The starting design is a 68-residue minibinder whose two helices lie against a bacterial DUF523 domain-containing protein.

Target sequence: MKYRFKIGISACLLGNKVRYDGAHAYDRYLEETIGKFVEWVAVCPEVECGLQVPREPMRLEGNPASPRLLTKKTGIDHTNRINGWCKKRLIRLKKEDISGFIFKSRSPSCGLRSVKVYMMPSTNSIRTGRGIFAEAFIRRFPGIPVEDEDRLIGNYRLDNFMERVFMPGRWKSPEDGSKTAWI

Starting sequence: QSLEELVEILQELREEYKELRKELAEAMKKKSHNSEKVKKLIRKLMDVQQKFRRALKKLLKKAYKENQ

Here is the predicted structure of the unmutated complex.
């Protein structure tokens, strides 16, 4: 009947073979714990925006605040493709009423933090980037809790994430003198 | 307590939380945002959050054990 909170997730974490090399990144821990009582909304930005499996691996290049998504060897720029898709997908995600999102770490589309951004035309990189879809998601839904899968190891971190998913907002005791605007 | 029972408890607590948030939002639209009604609603929200934390911890621990 009505049962489950919807949580967005990078599709490869559910065992979908959508990575550039046709592999998956199945996360047994997430499925065997919260997977029993949440409804997953699987998202693979690279496949959904029209890229093949397998495909040439891609990386972020340029300005870490506004990176480009390029194929590593051939240099094909897919930035406009993925940005156009993000706009449409985020409208659908709003209608799907998701309560949180779990991103695949290090991905140039889904990585939440410390994603490599290469400085053109060198092989030098810095680890200050965020995947293009992850950035668009956070800007669109600043109130929706997000985390990457490798930060959800162990019950304490998973407990914290799930509490934020189910119980949004910040509440403090009136007796501590704090006043906070709440929705 | 089965996994299903714990999920039902969490869902009930979340529904109560959502209702209390709506009541709080309505109470805060009035000119007195320091009213005793607002303070009482905040305490109820904190109580529901605490119950939720305890039930969630039980659920995750039980789900993990059943997959061992």
């Amino acid at each position: 009947m009505k049962y489950r909170f919807k949580i967005g997730i990078s599709a490869c974490l559910l065992g979908n073979k959508v990575r550039y090399d046709g592999a998956h990144a199945y996360d047994r821990y997430l499925e065997e714990t919260i997977g029993k009582f949440v409804e997953w909304v699987a998202v693979c930005p690279e496949v959904e925006c029209g890229l093949q499996v397998p495909r040439e691996p891609m990386r972020l290049e340029g300005n870490p605040a506004s990176p480009r998504l390029l194929t590593k060897k051939t240099g094909i720029d897919h930035t406009n493709r993925i940005n156009g898709w993000c706009k449409k997908r985020l409208i659908r995600l709003k209608k799907e009423d998701i309560s949180g999102f779990i991103f695949k770490s290090r991905s140039p589309s889904c990585g939440l933090r410390s994603v490599k951004v290469y400085m053109m035309p060198s092989t030098n990189s810095i680890r200050t980037g965020r995947g293009i879809f992850a950035e668009a998601f956070i800007r669109r839904f600043p109130g929706i809790p997000v985390e990457d899968e490798d930060r959800l190891i162990g019950n304490y971190r998973l407990d914290n994430f799930m509490e934020r998913v189910f119980m949004p907002g910040r509440w403090k005791s009136p007796e501590d003198g704090s006043k906070t605007a709440w929705i | 307590q089965s996994l299903e029972e714990l999920v039902e408890i969490l869902q009930e607590l979340r529904e109560e939380y959502k209702e209390l948030r709506k009541e709080l939002a309505e109470a805060m639209k009035k000119k007195s945002h320091n009213s005793e009604k607002v303070k009482k609603l905040i305490r109820k929200l904190m109580d529901v959050q605490q119950k939720f934390r305890r039930a969630l911890k039980k659920l995750l621990k039980k789900a993990y054990k059943e997959n061992q």

Helix 1 runs past target F5, F37 and F166, while helix 2 stretches from target W171, along acidic target E163 and D159, to target Y29 and T33. Residues not marked as the target's belong to the binder. All structures and binding outcomes here are computational estimates, with nothing measured.

What follows from Y17D, R53L and L60M? Y17 hydrogen-bonds to target P168 and W171, R53 pairs with target E163, and L60 touches target F37, L158 and D159.

Prediction: The modelled interface improves, and this candidate becomes the working design. D17 has no stable partner, L53 meets target E163 and M167, and M60 adds target I34 and M162. Flexible methionine may suit this hydrophobic patch, though its contribution is not isolated.

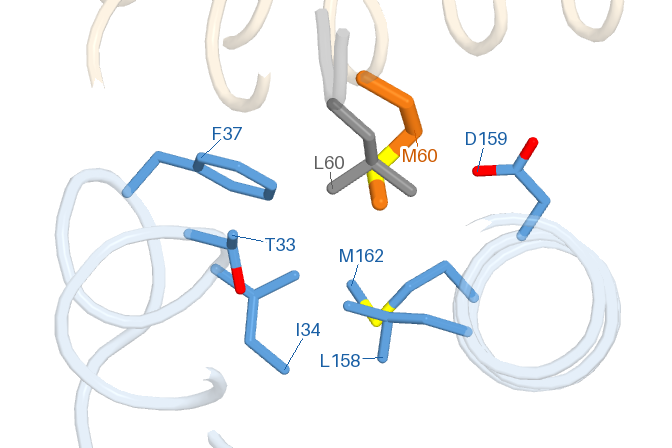
L60M, with the old side chain gray, the new orange, and target residues including I34, F37 and M162 blue. These views use one predicted model apiece and draw its polar contacts as dashes; some don't hold up in repeat predictions, and the text doesn't count them.

How do Q11D, Q49I, L53Y and Y64S fare? Q11 touches target Y3 and F5, Q49 and L53 share target M167, and Y64 hydrogen-bonds to target N155 and D159.

Prediction: The candidate is inferior by the score. D11 pairs with target R4, and I49 and Y53 reach target W171, but short S64 loses the hydrogen bonds, perhaps outweighing those gains.

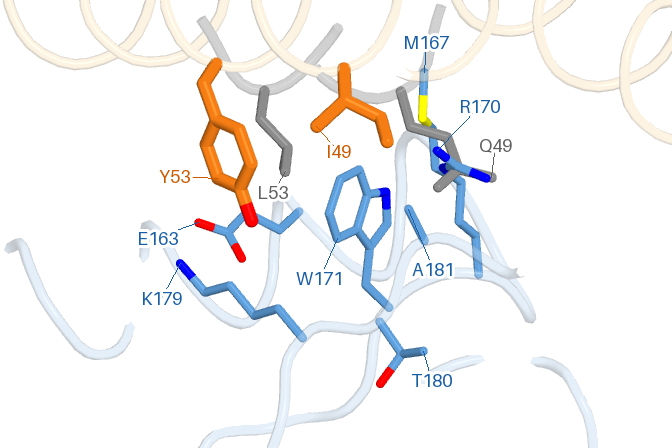
Q49I and L53Y near target E163, M167 and W171.

What about R14V and L56N? R14 touches target F5 and hydrogen-bonds to target S99; L56 rests against target E163 and F166.

Prediction: The pair is expected to be strongly deleterious. V14 keeps only target F5, and N56 only target F166. The lost hydrogen bond and reduced packing may be costly in this setting.

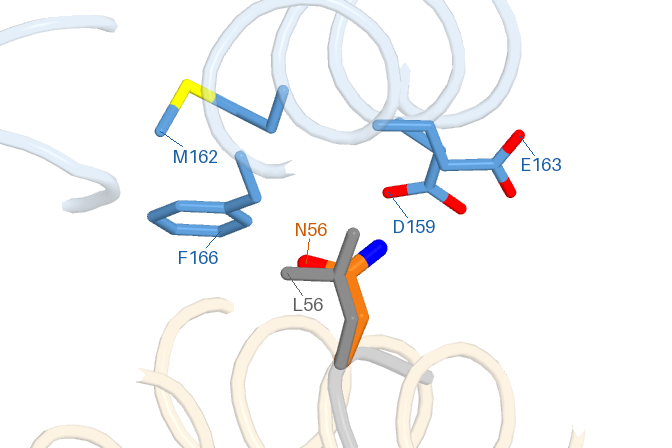
L56N beside target E163 and F166.

What happens with L3D, L10I and A63G? L3 contacts target K36, L10 target F5, and A63 target T33 and F37.

Prediction: The modelled interface deteriorates sharply, with no reliable placement of the binder. Contacts cannot explain this, although glycine generally destabilizes helices.

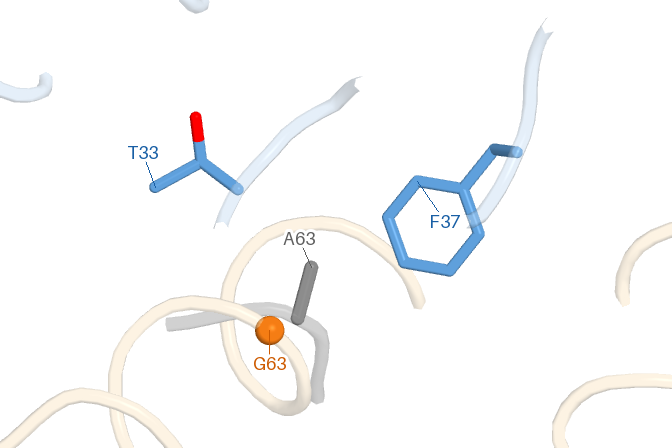
A63G beside target T33 and F37.

What do I42V, M60R, A63L and E66F do? I42 touches target W171, M60 occupies the hydrophobic patch, A63 meets target T33 and F37, and the E66 backbone hydrogen-bonds to target K36.

Prediction: This candidate is far inferior by the score, and its position is uncertain. Charge at 60 or crowding at 63 could be responsible.

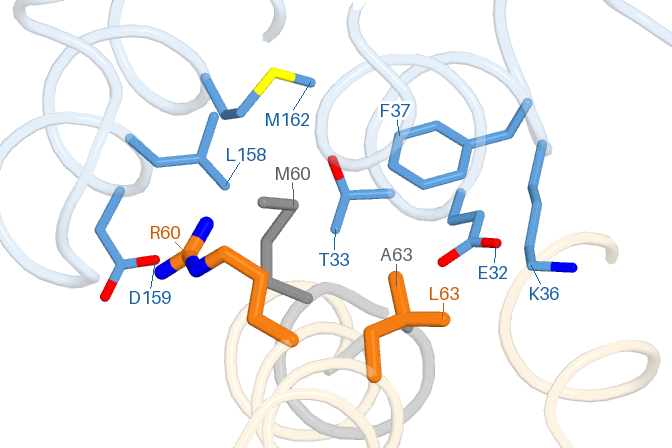
M60R and A63L near target T33, F37 and L158.

Where do R21L, I42Y and M60S lead? R21 hydrogen-bonds to the target G169 backbone, I42 contacts target W171, and M60 covers target I34, F37, L158 and M162.

Prediction: The set is computed to be deleterious. The binder shifts, L21 touches target G169, and Y42 grazes target W182. S60 hydrogen-bonds to target D159, probably a poor exchange for methionine's nonpolar packing.

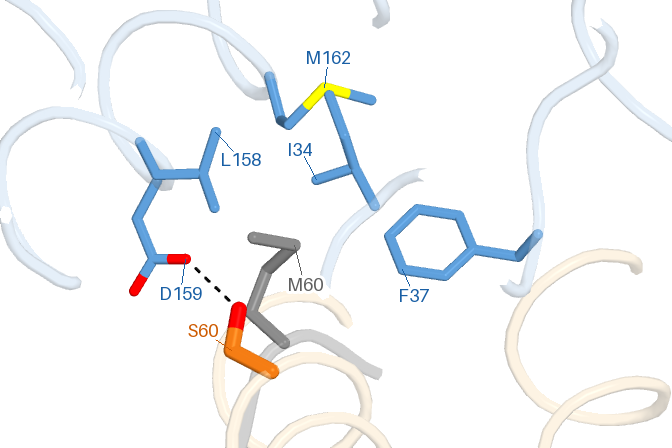
M60S among target I34, F37, L158, D159 and M162.

What comes of R21M, F52Y and Y64F? F52 lies against target F166 and M167, while hydrogen bonds link R21 to target G169 and Y64 to target N155 and D159.

Prediction: A large deterioration leaves no trustworthy model of the complex. Adding a hydroxyl among nonpolar neighbours at 52 and removing a bonding one at 64 are both plausible causes.

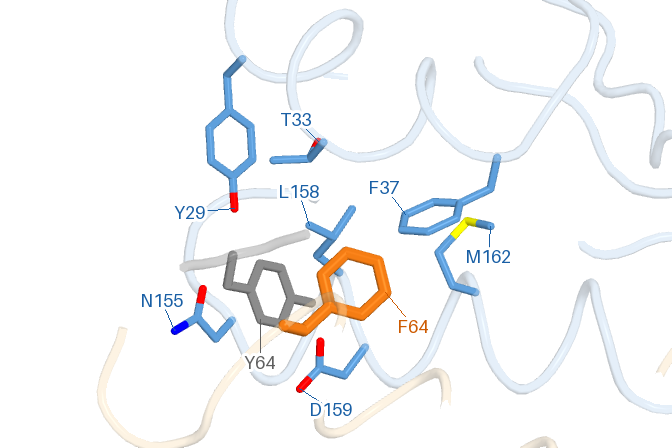
Y64F near target Y29, N155 and D159.

How does Y64F fare alongside V7I and L24I? V7 touches target F37, L24 touches target W171, and Y64 has the same hydrogen bonds.

Prediction: By the score, the result is far inferior. I7 retains its partner, I24 disengages, and F64 contacts target T33, N155 and L158 without hydrogen bonding. Together with the Y64S candidate, this suggests that 64 needs a polar group with reach.

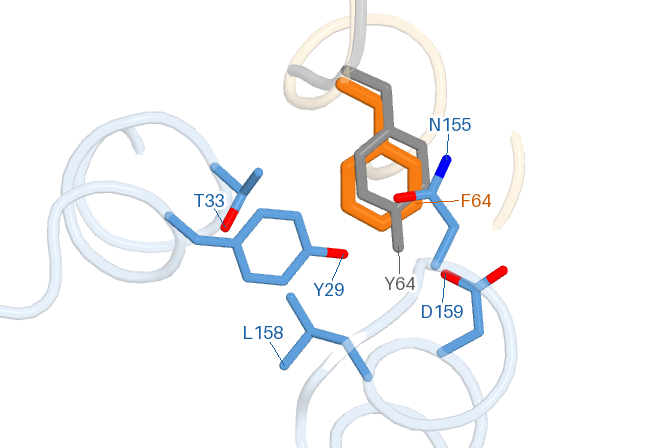
Y64F beside target T33, N155 and L158.

What follows from R14V, R21F and Y64R? The old side chains hydrogen-bond to target S99, target G169, and target N155 and D159, respectively.

Prediction: Superior by the score, this becomes the working design. In a shifted pose, V14 and F21 touch the target lightly, and D17 pairs with target R170. R64 hydrogen-bonds to target Y29 and N155 and forms a salt bridge with target D159, so its long, positive side chain plausibly helps. R14V is evidently tolerable in this company.

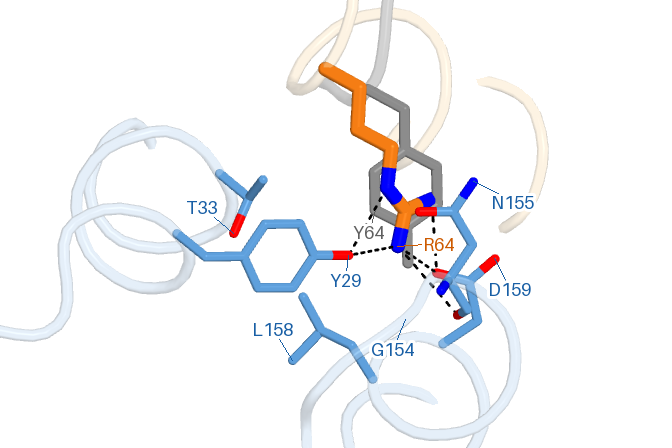
Y64R among target Y29, N155 and D159.

What about L10Y, Q49V and E66S? L10 contacts target F166, Q49 touches target W182 and hydrogen-bonds to target I183, and the E66 backbone bonds to target K36.

Prediction: The modelled interface deteriorates greatly. Y10 meets target F5, V49 target M167, and S66 target K36. The binder moves and V7 leaves target F37, possibly reflecting tyrosine's bulk or the lost glutamine bond.

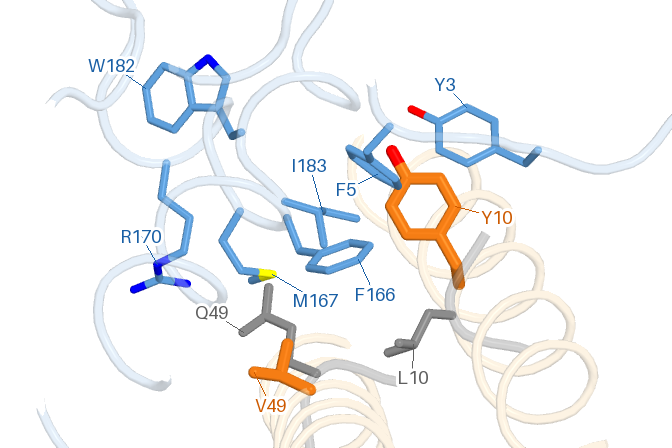
L10Y and Q49V near target F5, F166, M167 and W182.

What do V7L, F52I, M60Y and N67Y bring? V7 and M60 share target F37, F52 contacts target E163, F166, M167 and W182, and N67 hydrogen-bonds to target K36.

Prediction: These replacements are predicted to be severely deleterious, and no dependable arrangement emerges. Rigid tyrosine may fit poorly at 60, but there are no contacts to confirm it.

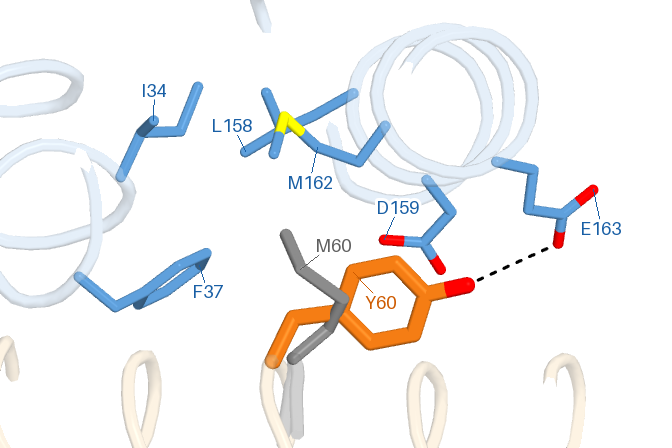
M60Y among target I34, F37, L158 and M162.

What does I42T do alone? I42, on helix 2, only grazes target I183.

Prediction: The replacement is predicted to be beneficial and joins the working design. T42 settles against target I183, while Q49, F52 and L53 gain target W171, with Q49 and F52 leaving target W182. The smaller, more polar side chain may act through this repacking.

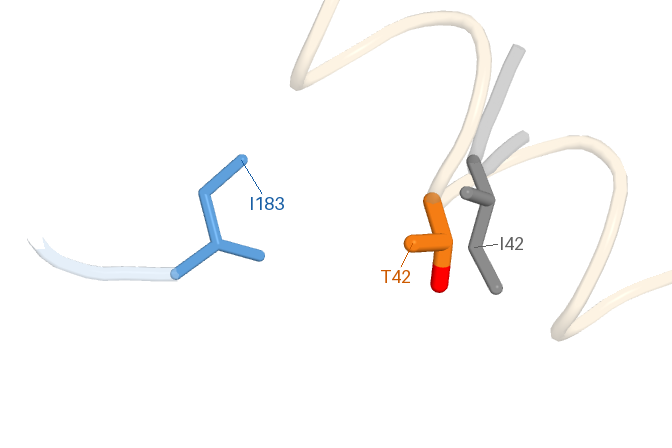
I42T beside target I183.

How do Q11I, L53K and L56N fare? Q11 touches target R4 and F5, L53 target E163 and W171, and L56 target M162, E163 and F166.

Prediction: The effect is about neutral, so the working design stays. I11 keeps the same partners, K53 pairs with target E163, and N56 hydrogen-bonds to the target D159 backbone. The cost of removing water from these polar groups may offset their new bonds.

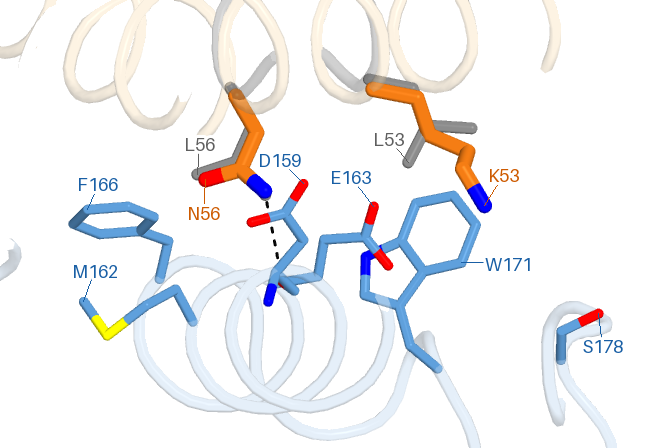
L56N and L53K near target D159, E163 and W171.

What happens with L53F, L56A, M60A and R64Q? Both leucines contact target E163, M60 fills the hydrophobic patch, and R64 bonds to target Y29, N155 and D159.

Prediction: The candidate is greatly inferior by the score and cannot be placed reliably. The alanines remove nonpolar bulk and glutamine removes a charge, probably undermining several anchors together.

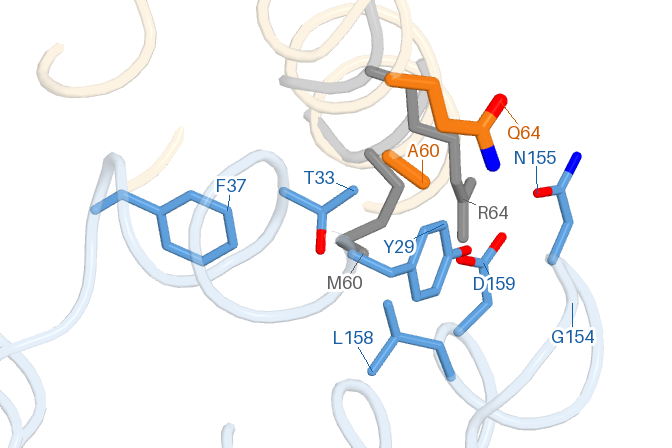
R64Q and M60A, overlaid on the earlier design's pose, near target F37, N155 and D159.

Where do L10I and L56N lead? Both leucines touch target F166, and L56 also meets target M162 and E163.

Prediction: The modelled interface improves, and both are carried forward. I10 keeps target F166, N56 hydrogen-bonds to the target D159 backbone, and L45 and Q49 engage target W182. That backbone bond, absent when L56N first appeared, may help, although the neutral candidate also has it.

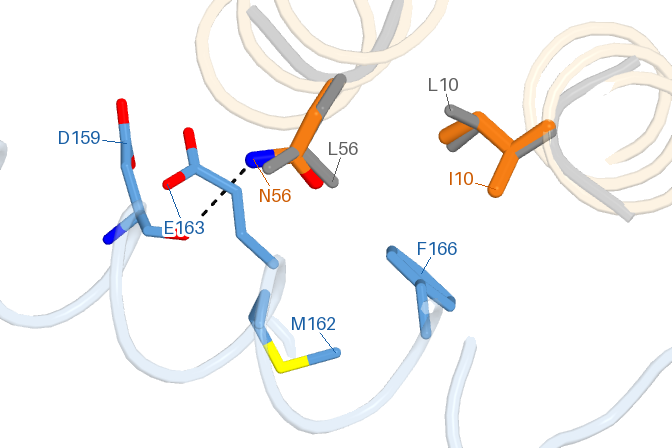
L56N and L10I near target D159, E163 and F166.

What comes of E4D, Q49P, F52I and E66K? E4 grazes target K2 and E66 target K36; Q49 hydrogen-bonds to target W182, and F52 contacts target E163, F166, M167 and W171.

Prediction: Together they are expected to be deleterious. D4 pairs with target K2, but P49 loses the hydrogen bond, I52 keeps only target F166 and M167, and K66 has no lasting partner. Proline may also distort helix 2.

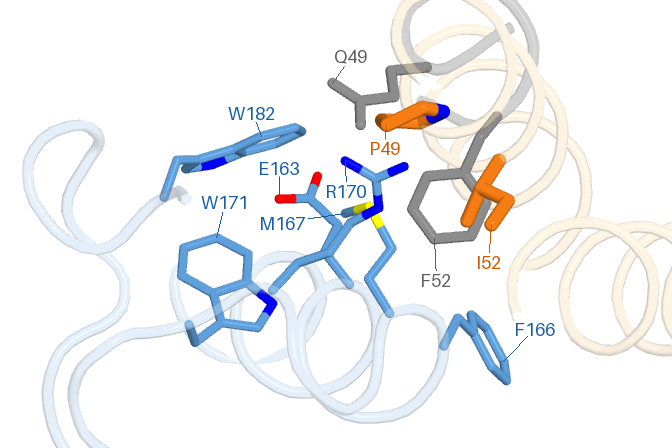
Q49P and F52I near target F166, M167, W171 and W182.

What do Q11V, L13Y, L45I and N67A do? Q11 touches target F5, L13 brushes target M167, L45 meets target W182, and N67 hydrogen-bonds to target E32 and K36.

Prediction: This candidate is superior by the score and is kept. V11 adds target Y3, Y13 and I45 retain their partners, and A67 touches target E32 without hydrogen bonds. Valine's nonpolar fit against aromatic rings may contribute, though no replacement is tested alone.

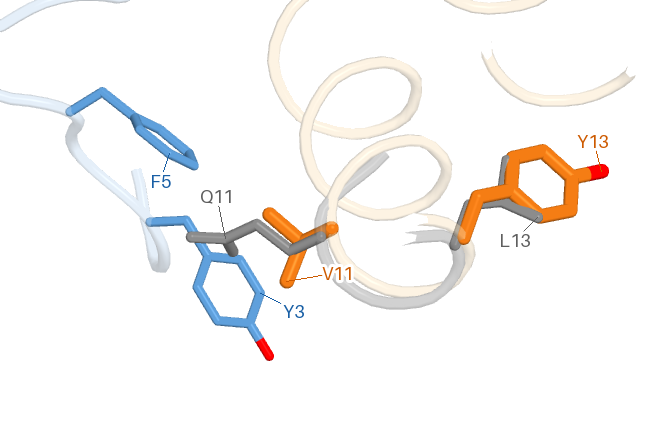
Q11V and L13Y with target Y3 and F5.

That candidate is the best overall, far superior to the start by the score, with a confidently predicted interface. It carries L10I, Q11V, L13Y, R14V, Y17D, R21F, I42T, L45I, R53L, L56N, L60M, Y64R and N67A.

Final sequence: QSLEELVEIIVEYVEEDKELFKELAEAMKKKSHNSEKVKKLTRKIMDVQQKFLRANKKLMKKARKEAQ

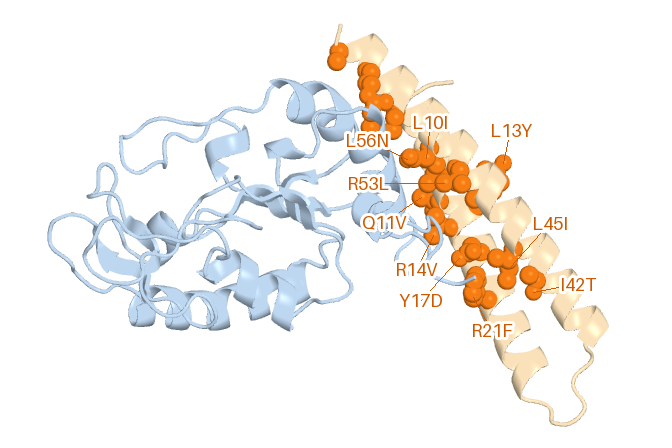
The final complex, with the target pale blue, the binder pale orange, and side chains that differ from the start as orange spheres.

The predictions favor a nonpolar centre: flexible M60 against target I34, L158 and M162, aromatic F52 against target F166, M167 and W171, and compact aliphatic residues at 7, 10, 11 and 14 facing target Y3, F5, F37 and F166. Around it, they favor matched polar groups: R64 reaching target Y29, N155 and D159, D17 opposite target R170, Q49 at target W182 and, depending on its neighbours, N56 at the target D159 backbone. Only threonine at 42 has a predicted benefit shown in isolation. The combined replacements suggest avoiding tiny, charged or aromatic residues at 60, isoleucine or tyrosine at 52, short or nonpolar residues at 64, and glycine or proline within helix 2.